The target is the addiction module toxin, HicA family.

Target sequence: MPKLPTISSKEVIRILRKIGFEYAPKRGKGSHLAFVKKDGDKTRLVIVPKRMDIPKGTLLAILDQAGLTKDEFIDLL

Starting nanobody, numbered sequentially along the chain: EVQLVESGGGVVQPGGSLRLSCAASGSTLSDYDSYWYRQAAGIERELIATITDSGGIVYVDSVKGRFTISRDNSENTMYLQMNSLRAEDTGLYYCAASTFRGDDFYQYWGQGTLVTVSS

The two are predicted to dock like this:
Amino acid sequence: MPKLPTISSKEVIRILRKIGFEYAPKRGKGSHLAFVKKDGDKTRLVIVPKRMDIPKGTLLAILDQAGLTKDEFIDLL
Amino acid sequence: EVQLVESGGGVVQPGGSLRLSCAASGSTLSDYDSYWYRQAAGIERELIATITDSGGIVYVDSVKGRFTISRDNSENTMYLQMNSLRAEDTGLYYCAASTFRGDDFYQYWGQGTLVTVSS
Repeated sequence: MPKLPTISSKEVIRILRKIGFEYAPKRGKGSHLAFVKKDGDKTRLVIVPKRMDIPKGTLLAILDQAGLTKDEFIDLL
Repeated sequence: EVQLVESGGGVVQPGGSLRLSCAASGSTLSDYDSYWYRQAAGIERELIATITDSGGIVYVDSVKGRFTISRDNSENTMYLQMNSLRAEDTGLYYCAASTFRGDDFYQYWGQGTLVTVSS
């Protein structure tokens, strides 16, 4: 099983854009950025911290919010 | 702060070509991840091409092999060469750029340039 890599907010944002998320500046709070994607009738919201090195637990939460499995995320790197 | 101005849109027949430009001022564009998006009437805006600050390039499948993104650092300008144009490529084309400066995230949009592909 491939391990989740150490990854920055910059790299996460690039991946989110690849799968159709856009930056939503008015939906972020404090040190967090918001990205949104319309998925049929639903809107997915992903919250990304402004970090050079995202903790692994936070990364897993981001993947869940984005609707990505760990394997799908690794394939997008 | 950076300002982005698109140009090069117009009316072209199917199979034709256009070259879009995105001229940047106020900052050096090569410090940014830069993007082309397009929006057809009644449809959500879609990302079509990216050139990263390190020169990495990504296209969506619908434009691969037909469109080429590039950047000329001496002119502080990003380009989109569009070949083999189709009616479904009609839309408003935007450039965008984003970067971190320290812990702050910045993103900028151009105003758009219209591309019409019609027979």

All structures and effects on binding are computational predictions, not measurements.

## Step 1: positions 52 and 103

The binder takes two swaps, T to W at position 52 in CDR2 and D to R at position 103 in CDR3. T52 rests against target R14, and D103 grazes target K50. Predicted binding moves sharply downward from the starting design, which remains the reference, the best design so far.

The variant has no reliable pose. Tryptophan may crowd R14, or arginine may repel K50, but the effects cannot be separated.

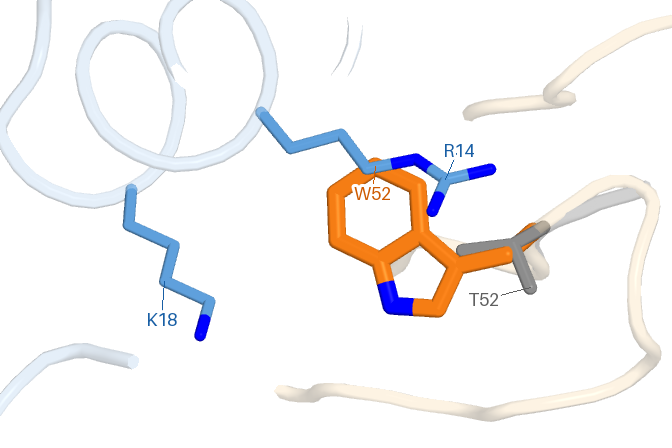
T to W at position 52, overlaid on the reference pose, with the old side chain gray, the new one orange, and target R14 and K18 blue. In every panel, a dashed line is a polar contact in that particular model; some don't hold up in repeat predictions, and the text doesn't count them.

## Step 2: position 35

The swap is Y to Q at position 35 in CDR1, where tyrosine lies against target R17 and hydrogen-bonds to it. Compared with the reference, it is predicted to reduce affinity.

The model cannot place this variant with confidence. Glutamine can form hydrogen bonds but probably misses the broad surface that the ring offers arginine.

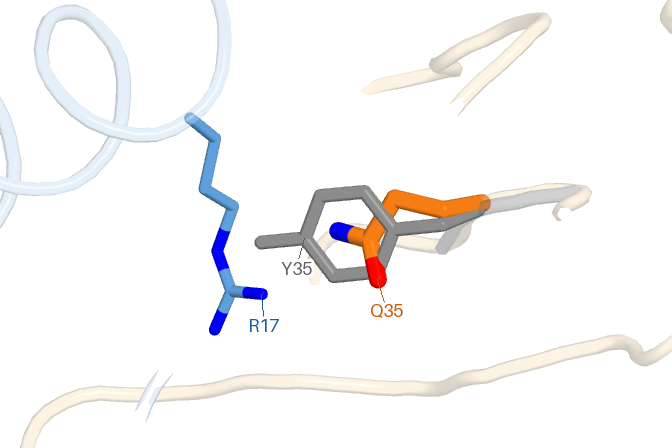
Y to Q at position 35, overlaid on the reference pose beside target R17.

## Step 3: positions 35 and 58

Y to W at position 35 accompanies V to G at position 58 in CDR2. Y35 holds target R17, while V58 only brushes target K18. The pair is a large predicted loss for binding.

No dependable pose emerges. The larger ring may fit poorly, or glycine may loosen CDR2.

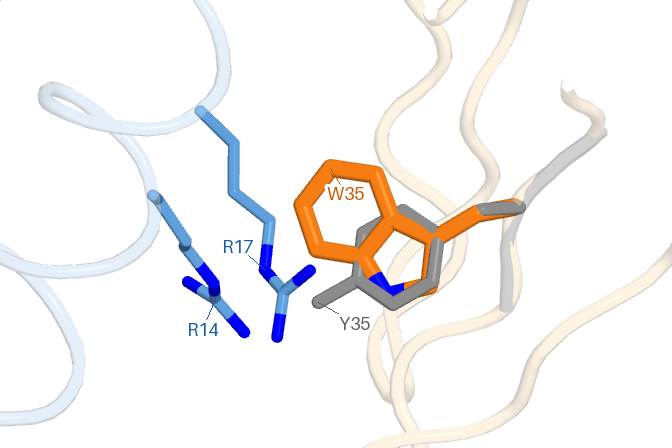
Y to W at position 35, overlaid on the reference pose near target R14 and R17.

## Step 4: position 107

Q to E at position 107 changes a CDR3 residue that hydrogen-bonds to target R17 and leans on target Y23. The variant is expected to bind better and becomes the reference.

E107 keeps the Y23 contact and forms a salt bridge with R17. The likely benefit is a complementary charge with almost no change in shape.

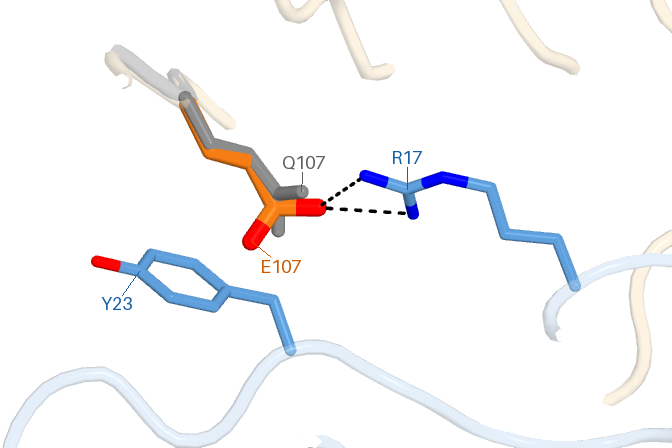
Q to E at position 107, with target R17 and Y23.

## Step 5: positions 98 and 103

CDR3 receives S to D at position 98 and D to G at position 103. The old residues lightly touch target R17 and K50, respectively. The model indicates a stronger interface, and both swaps are carried forward.

D98 forms a salt bridge with R17. G103 stays marginal to K50, but binder D104 now pairs with that lysine. Either bridge could contribute, so neither swap takes sole credit.

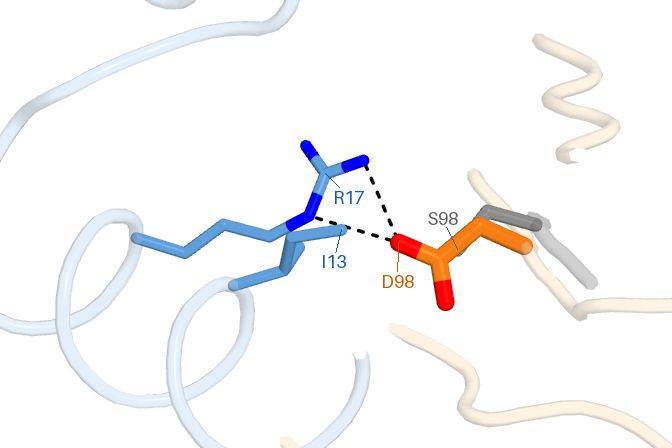
S to D at position 98, with target I13 and R17.

## Step 6: position 58

The swap is V to E at position 58, where valine now sits against target K18. The direction of predicted binding is steeply downward.

Despite the opposite charges, the model finds no convincing pose. The position may need nonpolar contact with the lysine's carbon chain more than a partner for its charged tip.

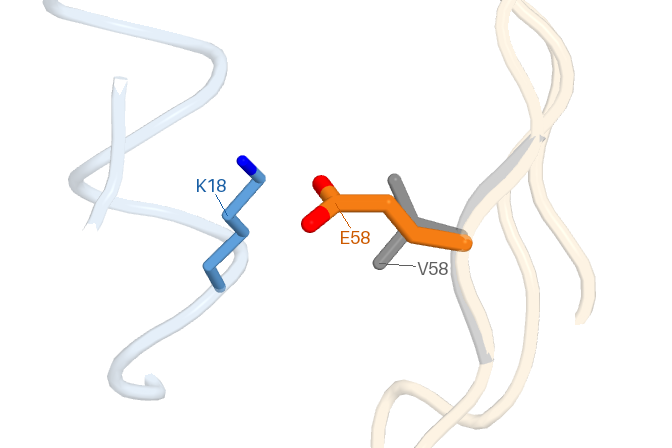
V to E at position 58, overlaid on the reference pose beside target K18.

## Step 7: position 58

V to Y at position 58 replaces the same valine against target K18. Relative to the reference, it is predicted to enhance affinity, and it is kept.

Y58 maintains the contact, and binder framework residue L47 now also reaches K18. The ring plausibly covers more of the lysine's carbon chain than valine does.

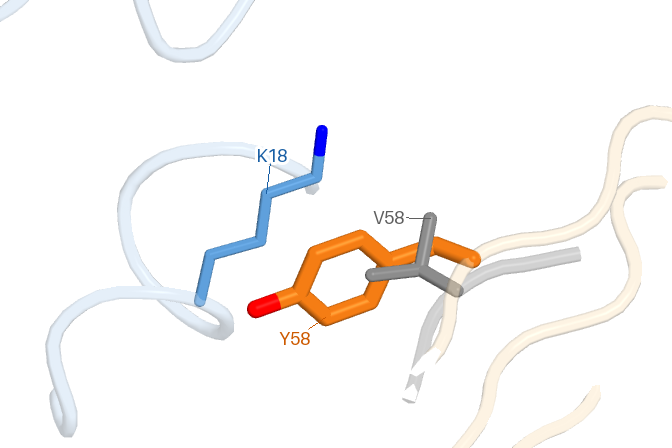
V to Y at position 58, with target K18.

## Step 8: positions 57 and 58

I to T at position 57 joins Y to D at position 58. I57 has no stable target contact, whereas Y58 lies along target K18. Together the swaps are a large loss for computed binding.

The pose is uncertain. Removing the ring is a plausible cause, although this step cannot exclude an effect of T57.

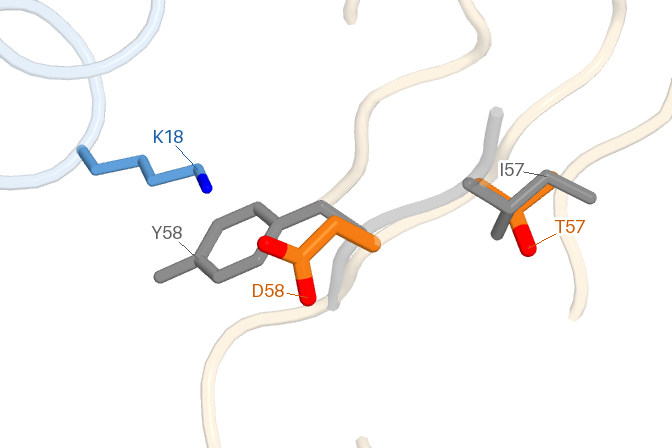
Y to D at position 58 and I to T at position 57, overlaid on the reference pose near target K18.

## Step 9: position 100

F to Y at position 100 adds a hydroxyl to a CDR3 ring nestled among target S9, K10, I13, L33 and K50. This variant is expected to bind far worse.

Y100 touches the same residues, so the contacts do not explain the drop. One possibility is that the site cannot comfortably bury a polar hydroxyl.

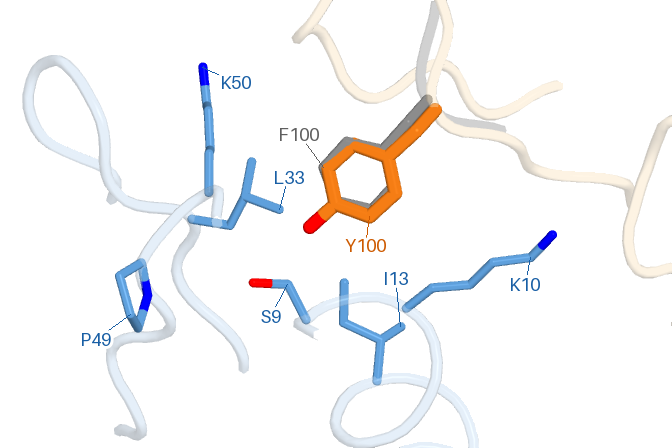
F to Y at position 100, with target S9, K10, I13, L33, P49 and K50.

## Step 10: position 58

Y to D at position 58 now comes alone, replacing the ring against target K18. The model indicates a much weaker interface.

Again no pose is reliable, so aspartate is damaging even without the swap at position 57. Both acids fare badly here, consistent with a need for nonpolar surface.

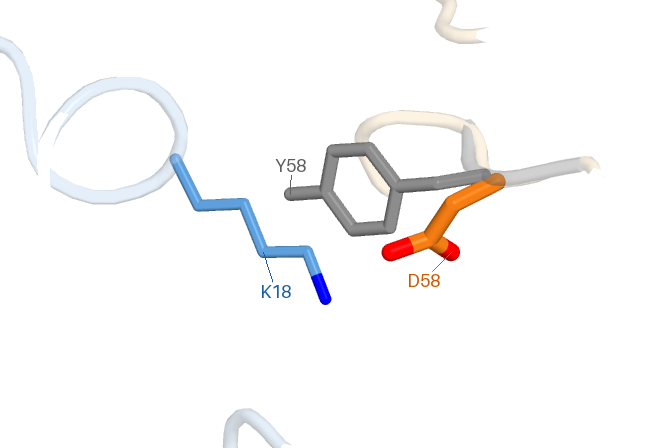
Y to D at position 58, overlaid on the reference pose beside target K18.

## Step 11: position 98

D to L at position 98 replaces a salt-bridge partner of target R17. Predicted binding turns sharply downward.

Leucine touches R17 but cannot balance its charge, the likely main cost. Other contacts also disappear: binder L47 with target K18, binder D104 with target K50, and binder F105 with target F35.

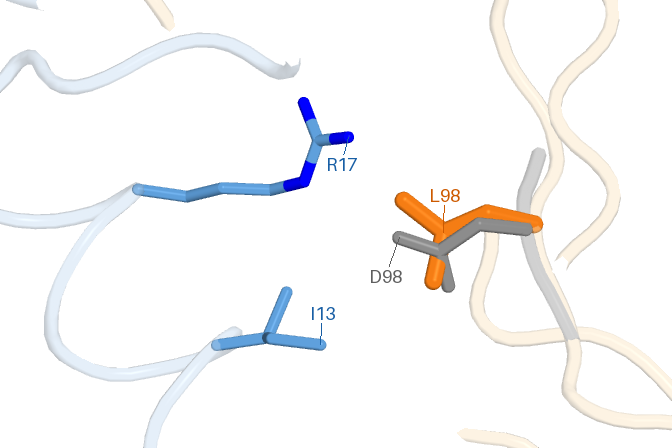
D to L at position 98, with target I13 and R17.

## Step 12: position 104

D to L at position 104 changes the CDR3 acid paired with target K50. Against the reference, it is predicted to reduce affinity.

L104 scarcely reaches K50, although binder R45 gains packing against target E22. The cost may come from losing the charge or from leaving a hydrophobic side chain with little to cover it.

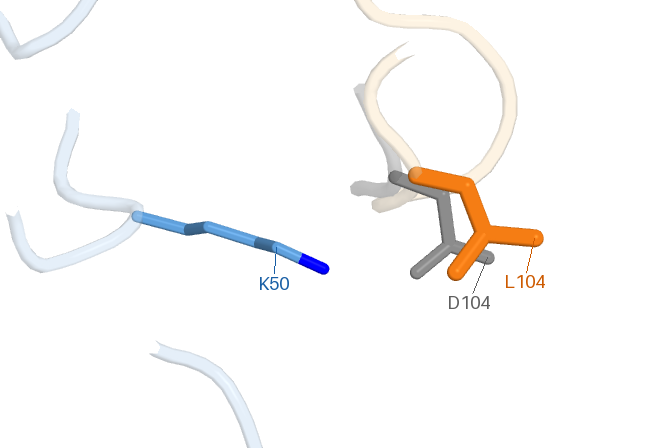
D to L at position 104, with target K50.

## Step 13: position 103

G to Q at position 103 adds a side chain where glycine only skims target K50. The swap is binding-neutral in the prediction, and the reference keeps glycine.

Q103 is equally peripheral. The bridge from binder D104 to K50 disappears without evident cost, suggesting that its loss alone does not explain step 12.

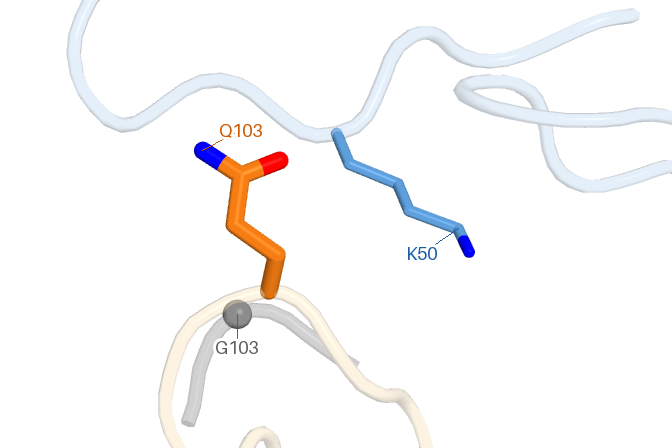
G to Q at position 103, with target K50.

## Step 14: position 107

E to Q at position 107 restores the starting residue where glutamate pairs with target R17 and contacts target Y23. The resulting variant is expected to bind worse.

Q107 keeps only the Y23 contact, and binder Y37 loses its hydrogen bond to R17. As in step 4, the charge appears to matter.

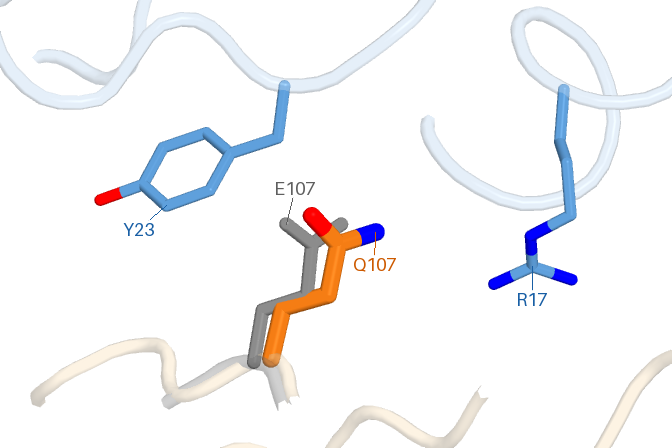
E to Q at position 107, with target R17 and Y23.

## Step 15: positions 58 and 106

Y to T at position 58 is combined with Y to R at position 106 in CDR3. Y58 covers target K18, while Y106 has no lasting target contact. According to the model, the interface weakens greatly.

The variant cannot be placed reliably. Reduced packing on K18 or added positive charge near a basic surface could be responsible.

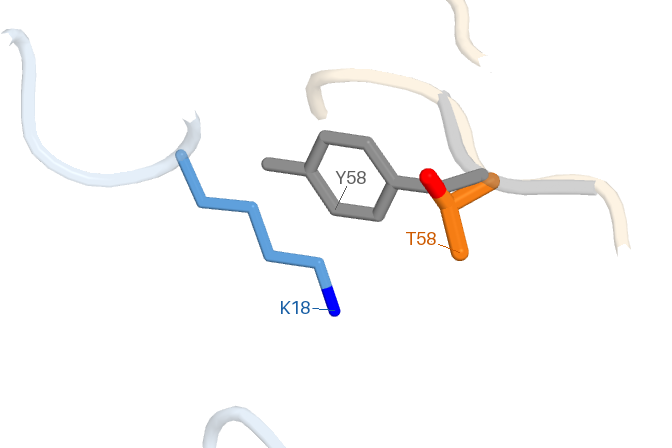
Y to T at position 58, overlaid on the reference pose beside target K18.

## Step 16: position 53

D to W at position 53 replaces a CDR2 acid that forms salt bridges with target K10 and R14. Computed binding shifts far downward.

W53 only grazes R14. Binder D33 picks up a bridge to K10, but this apparently cannot replace a small acid serving both charges.

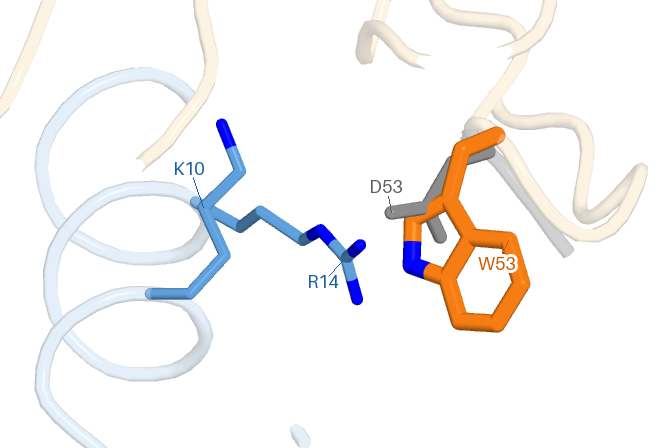
D to W at position 53, with target K10 and R14.

## Step 17: position 107

E to V at position 107 puts a branched, nonpolar residue where glutamate engages target R17 and Y23. Affinity is predicted to fall below that of the reference.

V107 retains Y23 but loses the salt bridge, probably the main cost, as with glutamine. Binder F100 also loses contact with target S9, while binder R45 gains packing against target E22.

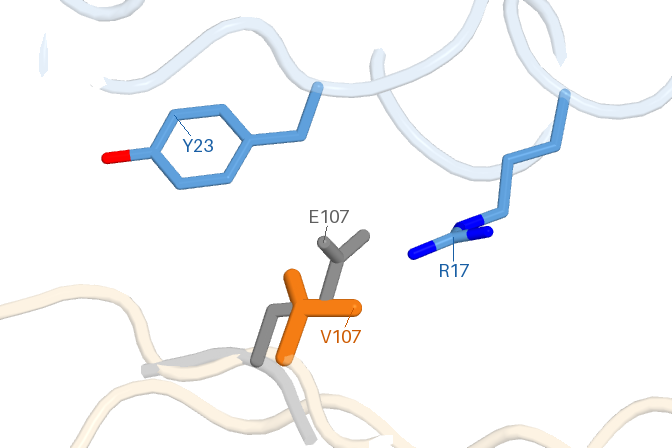
E to V at position 107, with target R17 and Y23.

## Step 18: positions 98 and 107

D to Y at position 98 accompanies E to A at position 107. Both acids pair with target R17, and E107 also meets target Y23. The combination is a large predicted loss for binding.

No trustworthy pose results. Removing both charge partners of R17 is the likely cause, though tyrosine's bulk may contribute.

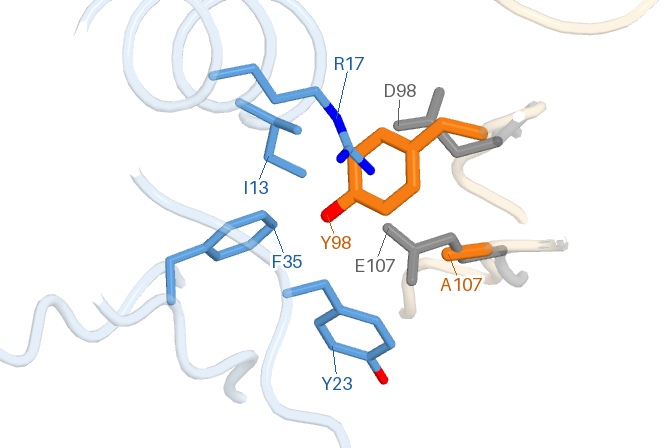
D to Y at position 98 and E to A at position 107, overlaid on the reference pose with target I13, R17, Y23 and F35.

## Final design and target preferences

The best design is the reference from step 7: EVQLVESGGGVVQPGGSLRLSCAASGSTLSDYDSYWYRQAAGIERELIATITDSGGIYYVDSVKGRFTISRDNSENTMYLQMNSLRAEDTGLYYCAADTFRGGDFYEYWGQGTLVTVSS

It carries V to Y at position 58, S to D at position 98, D to G at position 103 and Q to E at position 107. Its interface is confidently modelled, and it is predicted to bind far better than the start.

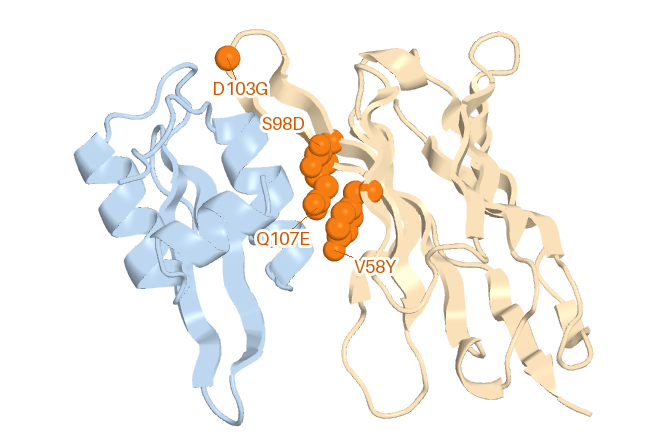
The final complex, with the target pale blue, the binder pale orange and side chains that differ from the start as orange spheres.

The predictions favor acids placed against particular basic residues. Binder D98 and E107 pair with target R17, supported by binder Y35 and Y37. Binder D53 bridges target K10 and R14. At binder position 104, near target K50, aspartate is preferred to leucine, although its salt bridge seems dispensable.

They also favor aromatic packing: tyrosine at binder position 58 against target K18, and phenylalanine at position 100 against target I13 and L33. Binder F105 shares that nonpolar patch, though no swap tests it. Position 103 accepts glycine or glutamine.

The swaps to avoid, by these predictions, are those that put an acid at binder position 58, tyrosine at 100 or glutamine at 35, and those that remove the charge at 53, 98 or 107.